The target is the [ribosomal protein bS18]-alanine N-acetyltransferase of an Acidobacteriota bacterium.

Target sequence: MNGPGDSIVVERVSQPDPDDLAAIVALEADSFTNPWTPEALTTMLRSDITHLYVVRKQEHEIVGFCACWLIETELHINTLAVSSRYRRQGIATRLVRFVLEATGADKATLEVRRSNLAAIDLYEKLGFQATAVRERYYRNPDDDGLILWLNP

Starting minibinder: GKMTRFELNEEYFEIVEELLRIRADKSLTKEEKKAKRLKQMDKLREIVDELHEINPDVDLDEIDPDFDKFMAEGGTSKAALIELLMVIMRYIMR

Modelled complex:
């Protein structure tokens, strides 16, 4: 069921223009304690193997994004963020479902901080399962990485 | 040679693209694919060395086992390749 009438659109972007790129960089920095650097994001998003999906609100405002690799039929979600102003509205769920459908992937994987219980709960409700732990995978602060798979 | 973080990022993604291209190329024999993958692995090791020079806190002991696992599996395992690339990405992109 749609929300209160605000239009949110998920779409693939082949090459983000400078304003979109700046918004994505800002979302990454706001969402993570050890974010991808702007240079790394720019390089990843220019690469032919990277699929970029954005969530836009009515007037082109980017309120979420997902950068991922599709390797054969396997989706690897490299980073996914939703604006703190728009969380708890099901946007991350809609984004992940859209990406899975649009790519045709039959399995998917990602990593999360082991301490990020909210993200783990979200992905488990989407059907992802924890399959492995990488000790001290994350920094600032140090944390383990939990490896999640959909349809392993 | 000392590389900037930007140059490391660019070279890393070029290597990833080439590794995936080699994997998908049906015109190459198994032996040709192996030789081309080994060349790209040499480039990856050089990137790790350069990253260590830029950031001595990079722990080579965390990366070497993933190289060894990929090579022990004959350089053919997609899962081992992706895991290796993700570990290296953690150090380059963040």
């Amino acid at each position: 069921m749609n929300g209160p009438g605000d239009s949110i659109v998920v779409e693939r972007v082949s090459q983000p223009d400078p304003d979109d790129l700046a918004a994505i960089v800002a979302l990454e920095a706001d969402s993570f304690t050890n974010p991808w650097t702007p240079e790394a994001l720019t390089t990843m998003l220019r690469s032919d193997i990277t699929h970029l999906y954005v969530v836009r609100k009515q007037e082109h405002e980017i309120v979420g994004f997902c950068a991922c690799w599709l390797i054969e039929t396997e989706l690897h979600i490299n980073t996914l963020a939703v604006s703190s102003r728009y969380r708890r509205q099901g946007i991350a769920t809609r984004l992940v479902r859209f990406v899975l459908e649009a790519t045709g992937a039959d399995k998917a994987t990602l990593e999360v901080r082991r301490s990020n219980l909210a993200a783990i709960d979200l992905y488990e409700k989407l059907g992802f399962q924890a399959t492995a732990v990488r000790e001290r995978y994350y920094r600032n602060p140090d944390d383990d990485g939990l490896i999640l798979w959909l349809n392993p | 040679g000392k590389m900037t973080r930007f140059e490391l990022n660019e070279e890393y993604f070029e290597i990833v693209e080439e590794l995936l291209r080699i994997r998908a190329d049906k015109s190459l024999t198994k032996e040709e694919k192996k030789a081309k993958r080994l060349k790209q692995m040499d480039k990856l090791r050089e990137i790790v060395d350069e990253l260590h020079e830029i950031n001595p806190d990079v722990d080579l002991d965390e990366i070497d086992p993933d190289f060894d696992k990929f090579m022990a599996e004959g350089g053919t395992s997609k899962a081992a390749l992706i895991e290796l690339l993700m570990v290296i990405m953690r150090y380059i992109m963040r």

Every structure and binding effect here is computed, not measured.

The first variant makes three mutations in the binder: F13L, L20I and M89Y. In helix 1, Phe13 rests on the target's Thr43, Ser47 and Trp69, and Leu20 on its Ile49 and Ile71. Met89, in helix 4, meets target Trp36 and Trp69. Predicted binding drops, so the starting design remains the reference, the best design so far. Ile20 and Tyr89 keep their predecessors' partners, but Leu13 reaches only Thr43. Losing the ring may matter, though the mutations can't be separated.

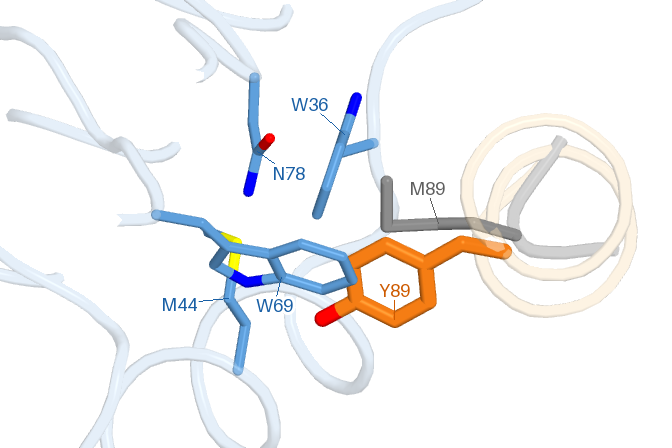
M89Y beside target Trp36, Met44, Trp69 and Asn78, with the old side chain gray, the new one orange and target residues blue. The close-ups each come from a single predicted structure, whose polar contacts are dashed; a bond that most other predictions lack is treated as absent in the text.

E83P replaces a helix 4 glutamate that forms a salt bridge with target Arg134. It is predicted to weaken binding. The bridge disappears, and proline, which lacks a backbone amide hydrogen, probably disturbs the helix.

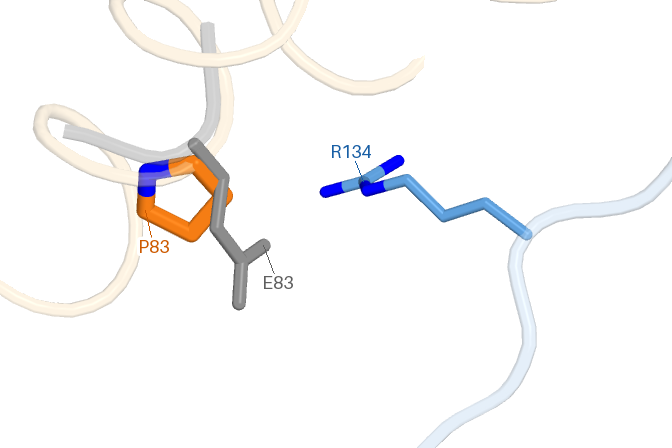
E83P with target Arg134.

E62R reverses the charge of a helix 3 residue that has no lasting contact with the target. For predicted binding, it is highly beneficial, and this variant becomes the reference. Arg62 lies against target Arg136 and Tyr137, while helix 4 gains contacts with target Asn78 and Tyr138 and loses Glu83's salt bridge. Engaging this target loop may help seat the whole binder.

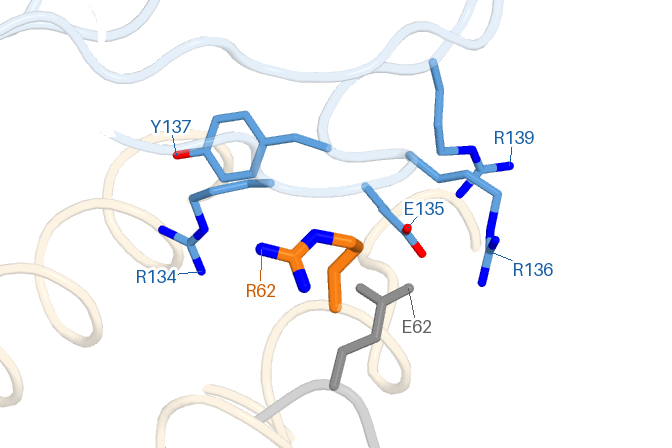
E62R with target Arg134, Arg136, Tyr137 and Arg139.

Next come F13Q, E17L and D57Q. In the reference, Phe13 touches target Thr43, Met44 and Trp69, Glu17 hydrogen-bonds to target Ser47 and the Asp48 backbone, and the binder's loop residue Asp57 has no regular partner. Expected binding is greatly diminished. The binder can't be placed reliably, so its new contacts are unknown. Removing both aromatic packing and hydrogen bonds from helix 1 is a plausible cause.

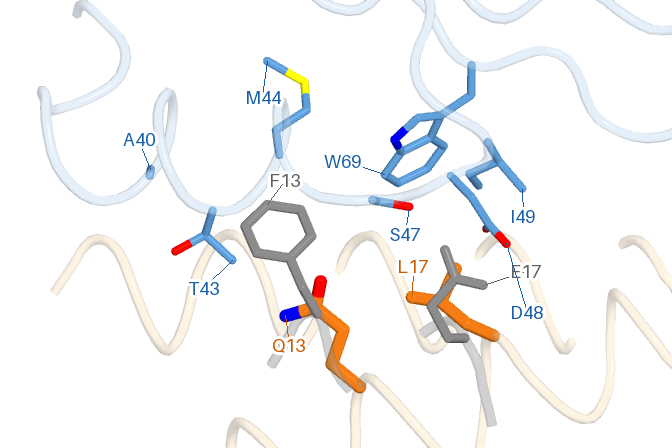
F13Q and E17L with target Thr43, Met44, Ser47, Asp48 and Trp69.

F6N, M86K and Y91E arrive together. Phe6 in helix 1 grazes target Thr43; in helix 4, Met86 leans on target Trp69 and Asn78, and Tyr91 makes no sustained contact. The trio strengthens modelled binding and joins E62R in the reference. Lys86 hydrogen-bonds to target His76 and pairs with target Glu111, Glu91 pairs with target Arg139, and Asn6 only brushes target Glu39. Complementary charges likely help, but no single mutation can take the credit.

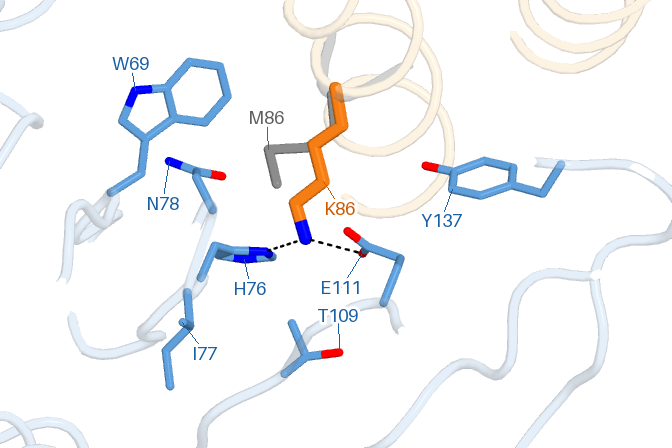
M86K with target Trp69, His76, Asn78 and Glu111.

R90I changes a helix 4 arginine that lies along target Tyr137 and Tyr138 and hydrogen-bonds to the Tyr137 backbone. Predicted binding stays level, and the reference stands. Ile90 still touches both tyrosines, suggesting that the hydrogen bond is dispensable.

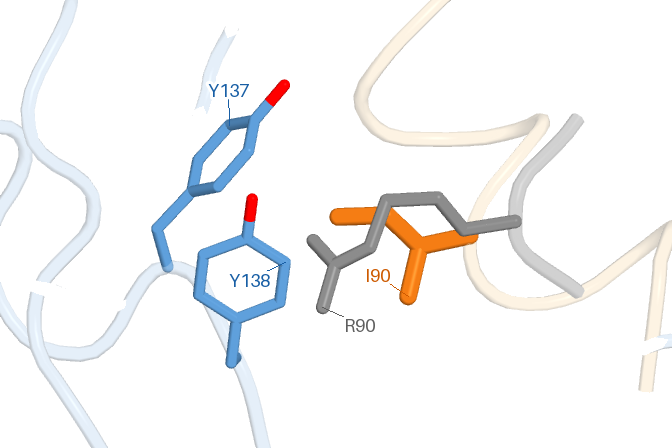
R90I with target Tyr137 and Tyr138.

Another variant combines K39V, D66E and R90K. Lys39 in helix 2 has no stable target contact, Asp66 in helix 3 pairs with target Arg134, and Arg90 sits on the target's tyrosine pair. The set is predicted to leave binding unchanged and isn't kept. Neither Val39 nor Glu66 engages the target, and Lys90 retains Tyr137. The binder's Glu83 now pairs with Arg134, perhaps compensating.

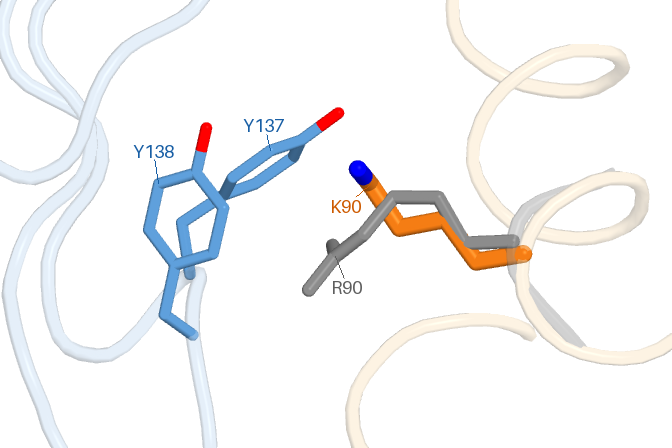
R90K with target Tyr137 and Tyr138.

E83D shortens a side chain that only skims target Arg134 in the reference. For computed binding, it is neutral. Asp83 is similarly peripheral, and a new salt bridge from binder Asp59 to target Arg136 brings no evident gain.

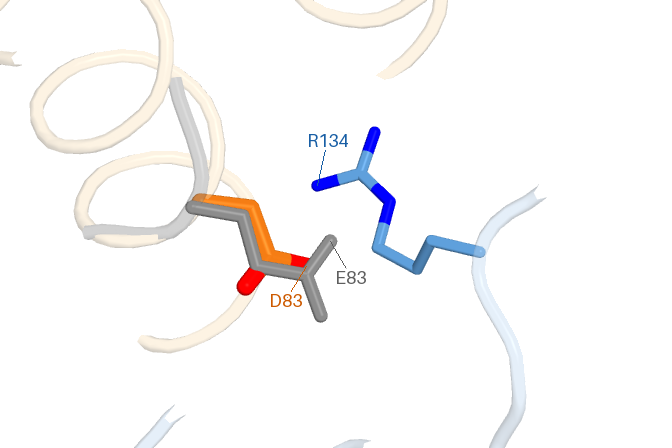
E83D with target Arg134.

M89H replaces the methionine lying against target Trp69 and Asn78. Expected binding is essentially unaltered. His89 keeps both partners and adds target Trp36 and Met44, while binder Val16 loses Trp69. The cost of burying a more polar group may offset the added packing.

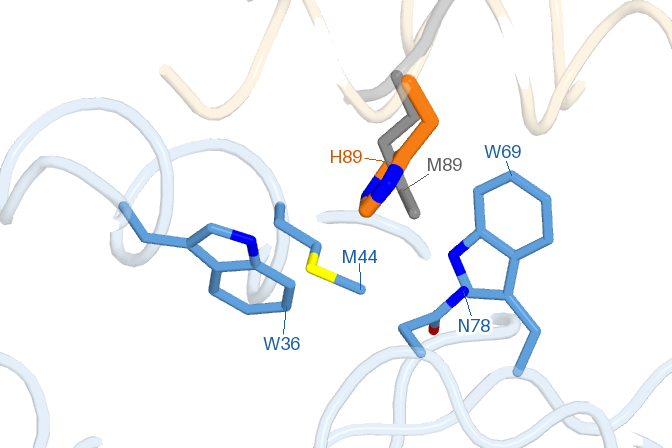
M89H with target Trp36, Met44, Trp69 and Asn78.

R90K, this time alone, alters the arginine on target Tyr137 and Tyr138. It leaves predicted binding about the same. Lys90 gives up Tyr138 and the backbone hydrogen bond, so contact with Tyr137 may be enough.

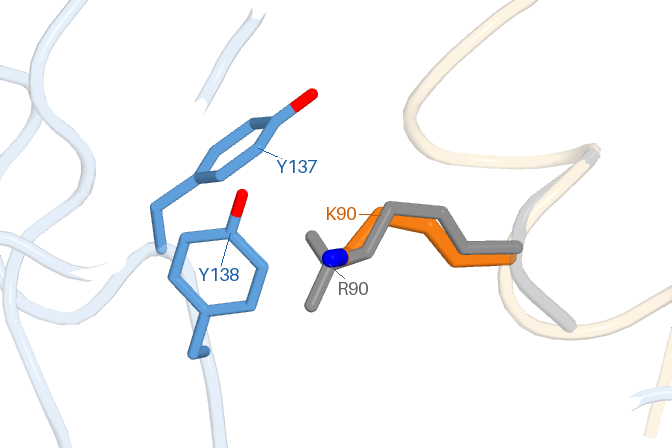
R90K beside target Tyr137 and Tyr138.

D59S removes a charge from a binder loop that lightly touches target Arg139. Modelled binding holds level. Ser59 makes no lasting contact, and binder Glu83 takes over from Asp66 at target Arg134, again suggesting that either acid can serve.

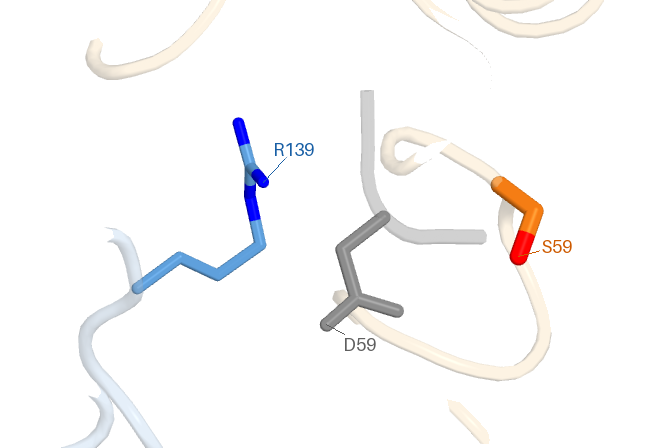
D59S with target Arg139.

F13N is then combined with E83D and M89H. Phe13 rests on target Thr43 and Met44, Glu83 grazes target Arg134, and Met89 meets target Trp69 and Asn78. The combination is predicted to weaken binding. Asn13 hydrogen-bonds to the Thr43 backbone and touches target Ser47 but leaves Met44. Asp83 stays marginal, and His89 shifts to target Trp36 and Met44. Since E83D and M89H are each neutral alone, losing Phe13 is the likeliest cause, though the mutations could interact.

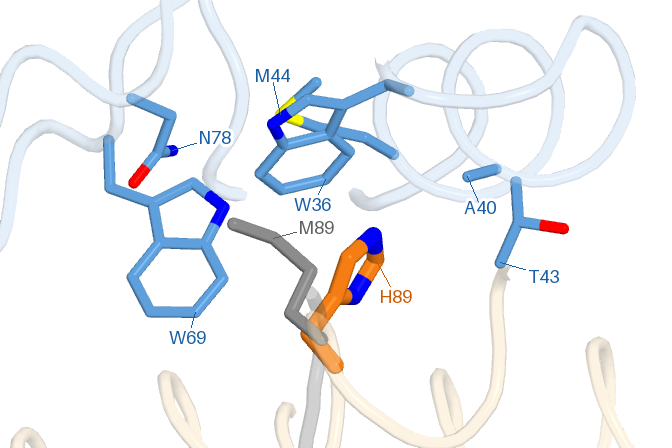
M89H with target Trp36, Thr43, Met44, Trp69 and Asn78.

M93R changes a residue at the end of helix 4, where Met93 nestles among target Trp36, Ala40, Leu41 and Met44 and shares a backbone hydrogen bond with target Thr37. It sharply weakens predicted binding. Of those partners Arg93 keeps only Trp36, and it bonds to the backbone of target Asn34 instead. This hydrophobic pocket probably accommodates a charge poorly.

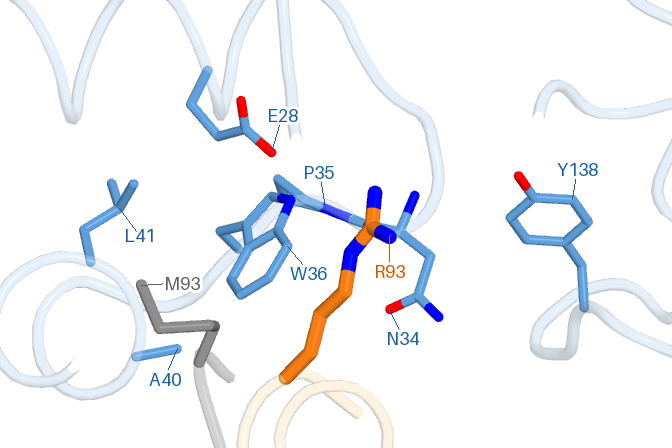
M93R with target Asn34, Trp36, Ala40 and Leu41.

The next variant carries R62E, M89T and M93V. Arg62 hydrogen-bonds to the target's Arg136 backbone, touches its Tyr137 and pairs with its Asp142. Met89 contacts target Trp69 and Asn78, and Met93 fills the pocket. For predicted binding, the set is severely detrimental. Glu62 forms a salt bridge with Arg136, but Thr89 and Val93 reach only target Trp36. These short, branched side chains likely leave gaps, and undoing E62R may add to the loss.

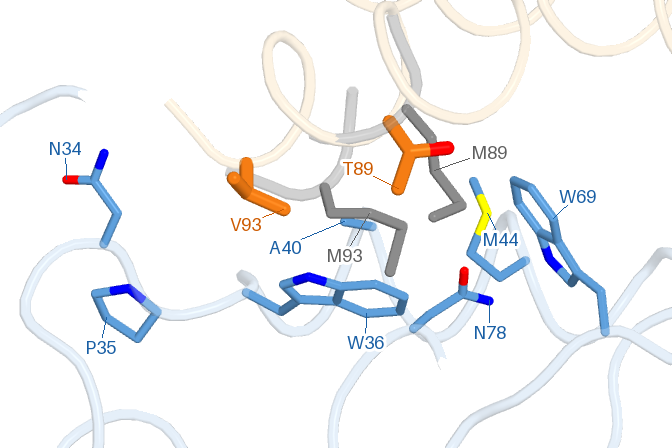
M89T and M93V with target Trp36, Ala40, Met44, Trp69 and Asn78.

K78Y replaces a helix 4 lysine that forms salt bridges with target Glu72 and Glu74. Expected binding is diminished. Tyr78 settles against target Ile71, which apparently can't make up for the lost charge pairing.

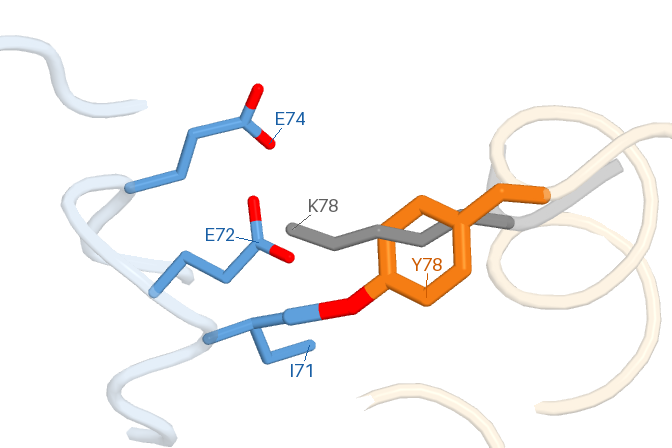
K78Y with target Ile71, Glu72 and Glu74.

N9V, R90F and M93W follow. Asn9 in helix 1 brushes target Ala40 and Thr43, Arg90 lies on target Tyr137 and Tyr138, and Met93 occupies its pocket. Together they weaken modelled binding. Val9 gains packing with Thr43, but Phe90 hardly reaches the tyrosines, and Trp93 keeps only target Trp36 and Ala40. Tryptophan may be too bulky to enter as methionine does, although its effect isn't isolated.

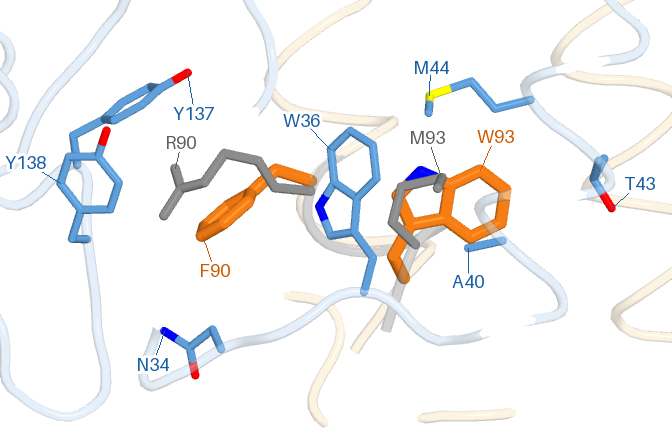
R90F and M93W with target Trp36, Ala40, Met44, Tyr137 and Tyr138.

E10D shortens a helix 1 glutamate that touches target Thr43 and pairs with target Arg46. Predicted binding stays level. Asp10 loses the packing but keeps the salt bridge, so the extra reach seems unnecessary.

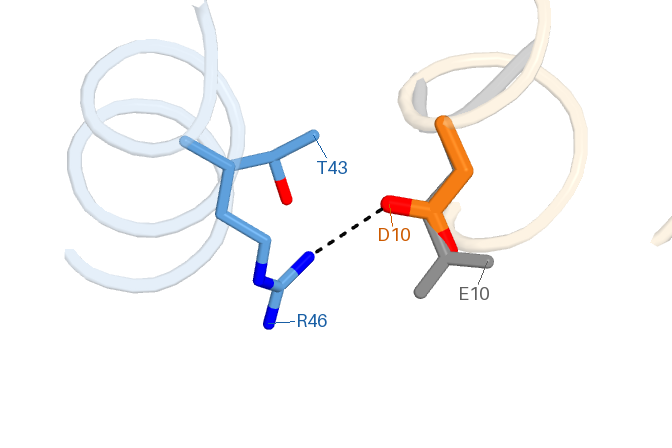
E10D with target Thr43 and Arg46.

R62Q removes the charge from the arginine that contacts target Arg136, Tyr137 and Asp142. It is predicted to leave binding unchanged, and the reference stands. Gln62 hydrogen-bonds to the backbone of target Glu135 and Arg136. Donating a bond to this backbone, which glutamate's side chain normally can't do, may matter more than positive charge. Losing the Asp142 bridge could also be offset by less repulsion from target Arg136 and Arg139.

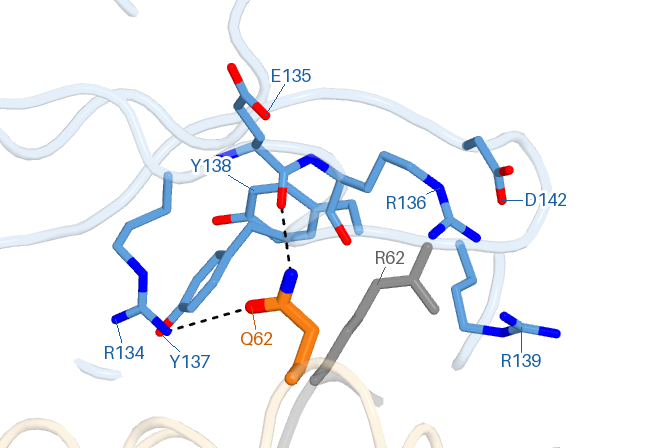
R62Q with target Glu135, Arg136, Tyr137, Arg139 and Asp142.

The best design overall carries F6N, E62R, M86K and Y91E, and is predicted to bind far better than the starting one, with a confidently modelled interface.

Final sequence: GKMTRNELNEEYFEIVEELLRIRADKSLTKEEKKAKRLKQMDKLREIVDELHEINPDVDLDRIDPDFDKFMAEGGTSKAALIELLKVIMREIMR

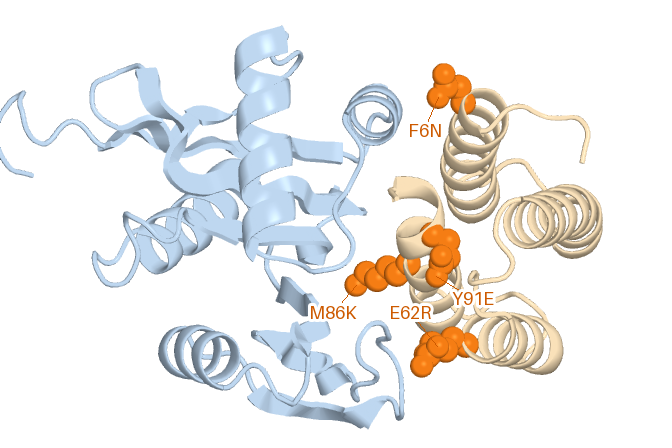
The final complex, with the target pale blue, the binder pale orange and side chains that differ from the start as orange spheres.

Against this target, the predictions favor hydrophobic packing flanked by matched polar groups. On the binder, that means a flexible, nonpolar Met93 in the target's Trp36 pocket and an aromatic Phe13 against its Thr43 and Met44. Binder Val16, Leu20, Ile82, Leu85 and Met89 cover the surface around target Trp69 and Ile71, with histidine tolerated at 89.

Around that core, the predictions favor arginine or glutamine at binder position 62 for the target's Arg136 backbone, and Lys78 for its Glu72 and Glu74. Lys86 facing target Glu111, Glu91 facing target Arg139 and Glu17 bonding to target Ser47 also look useful, though they are only changed in combinations. There is room for aspartate at binder positions 10 and 83, serine at 59, and isoleucine or lysine at 90. The choices to avoid are glutamate at 62, proline at 83, tyrosine at 78 and arginine at 93, and probably also smaller or polar residues at 13 and short or bulky ones at 93.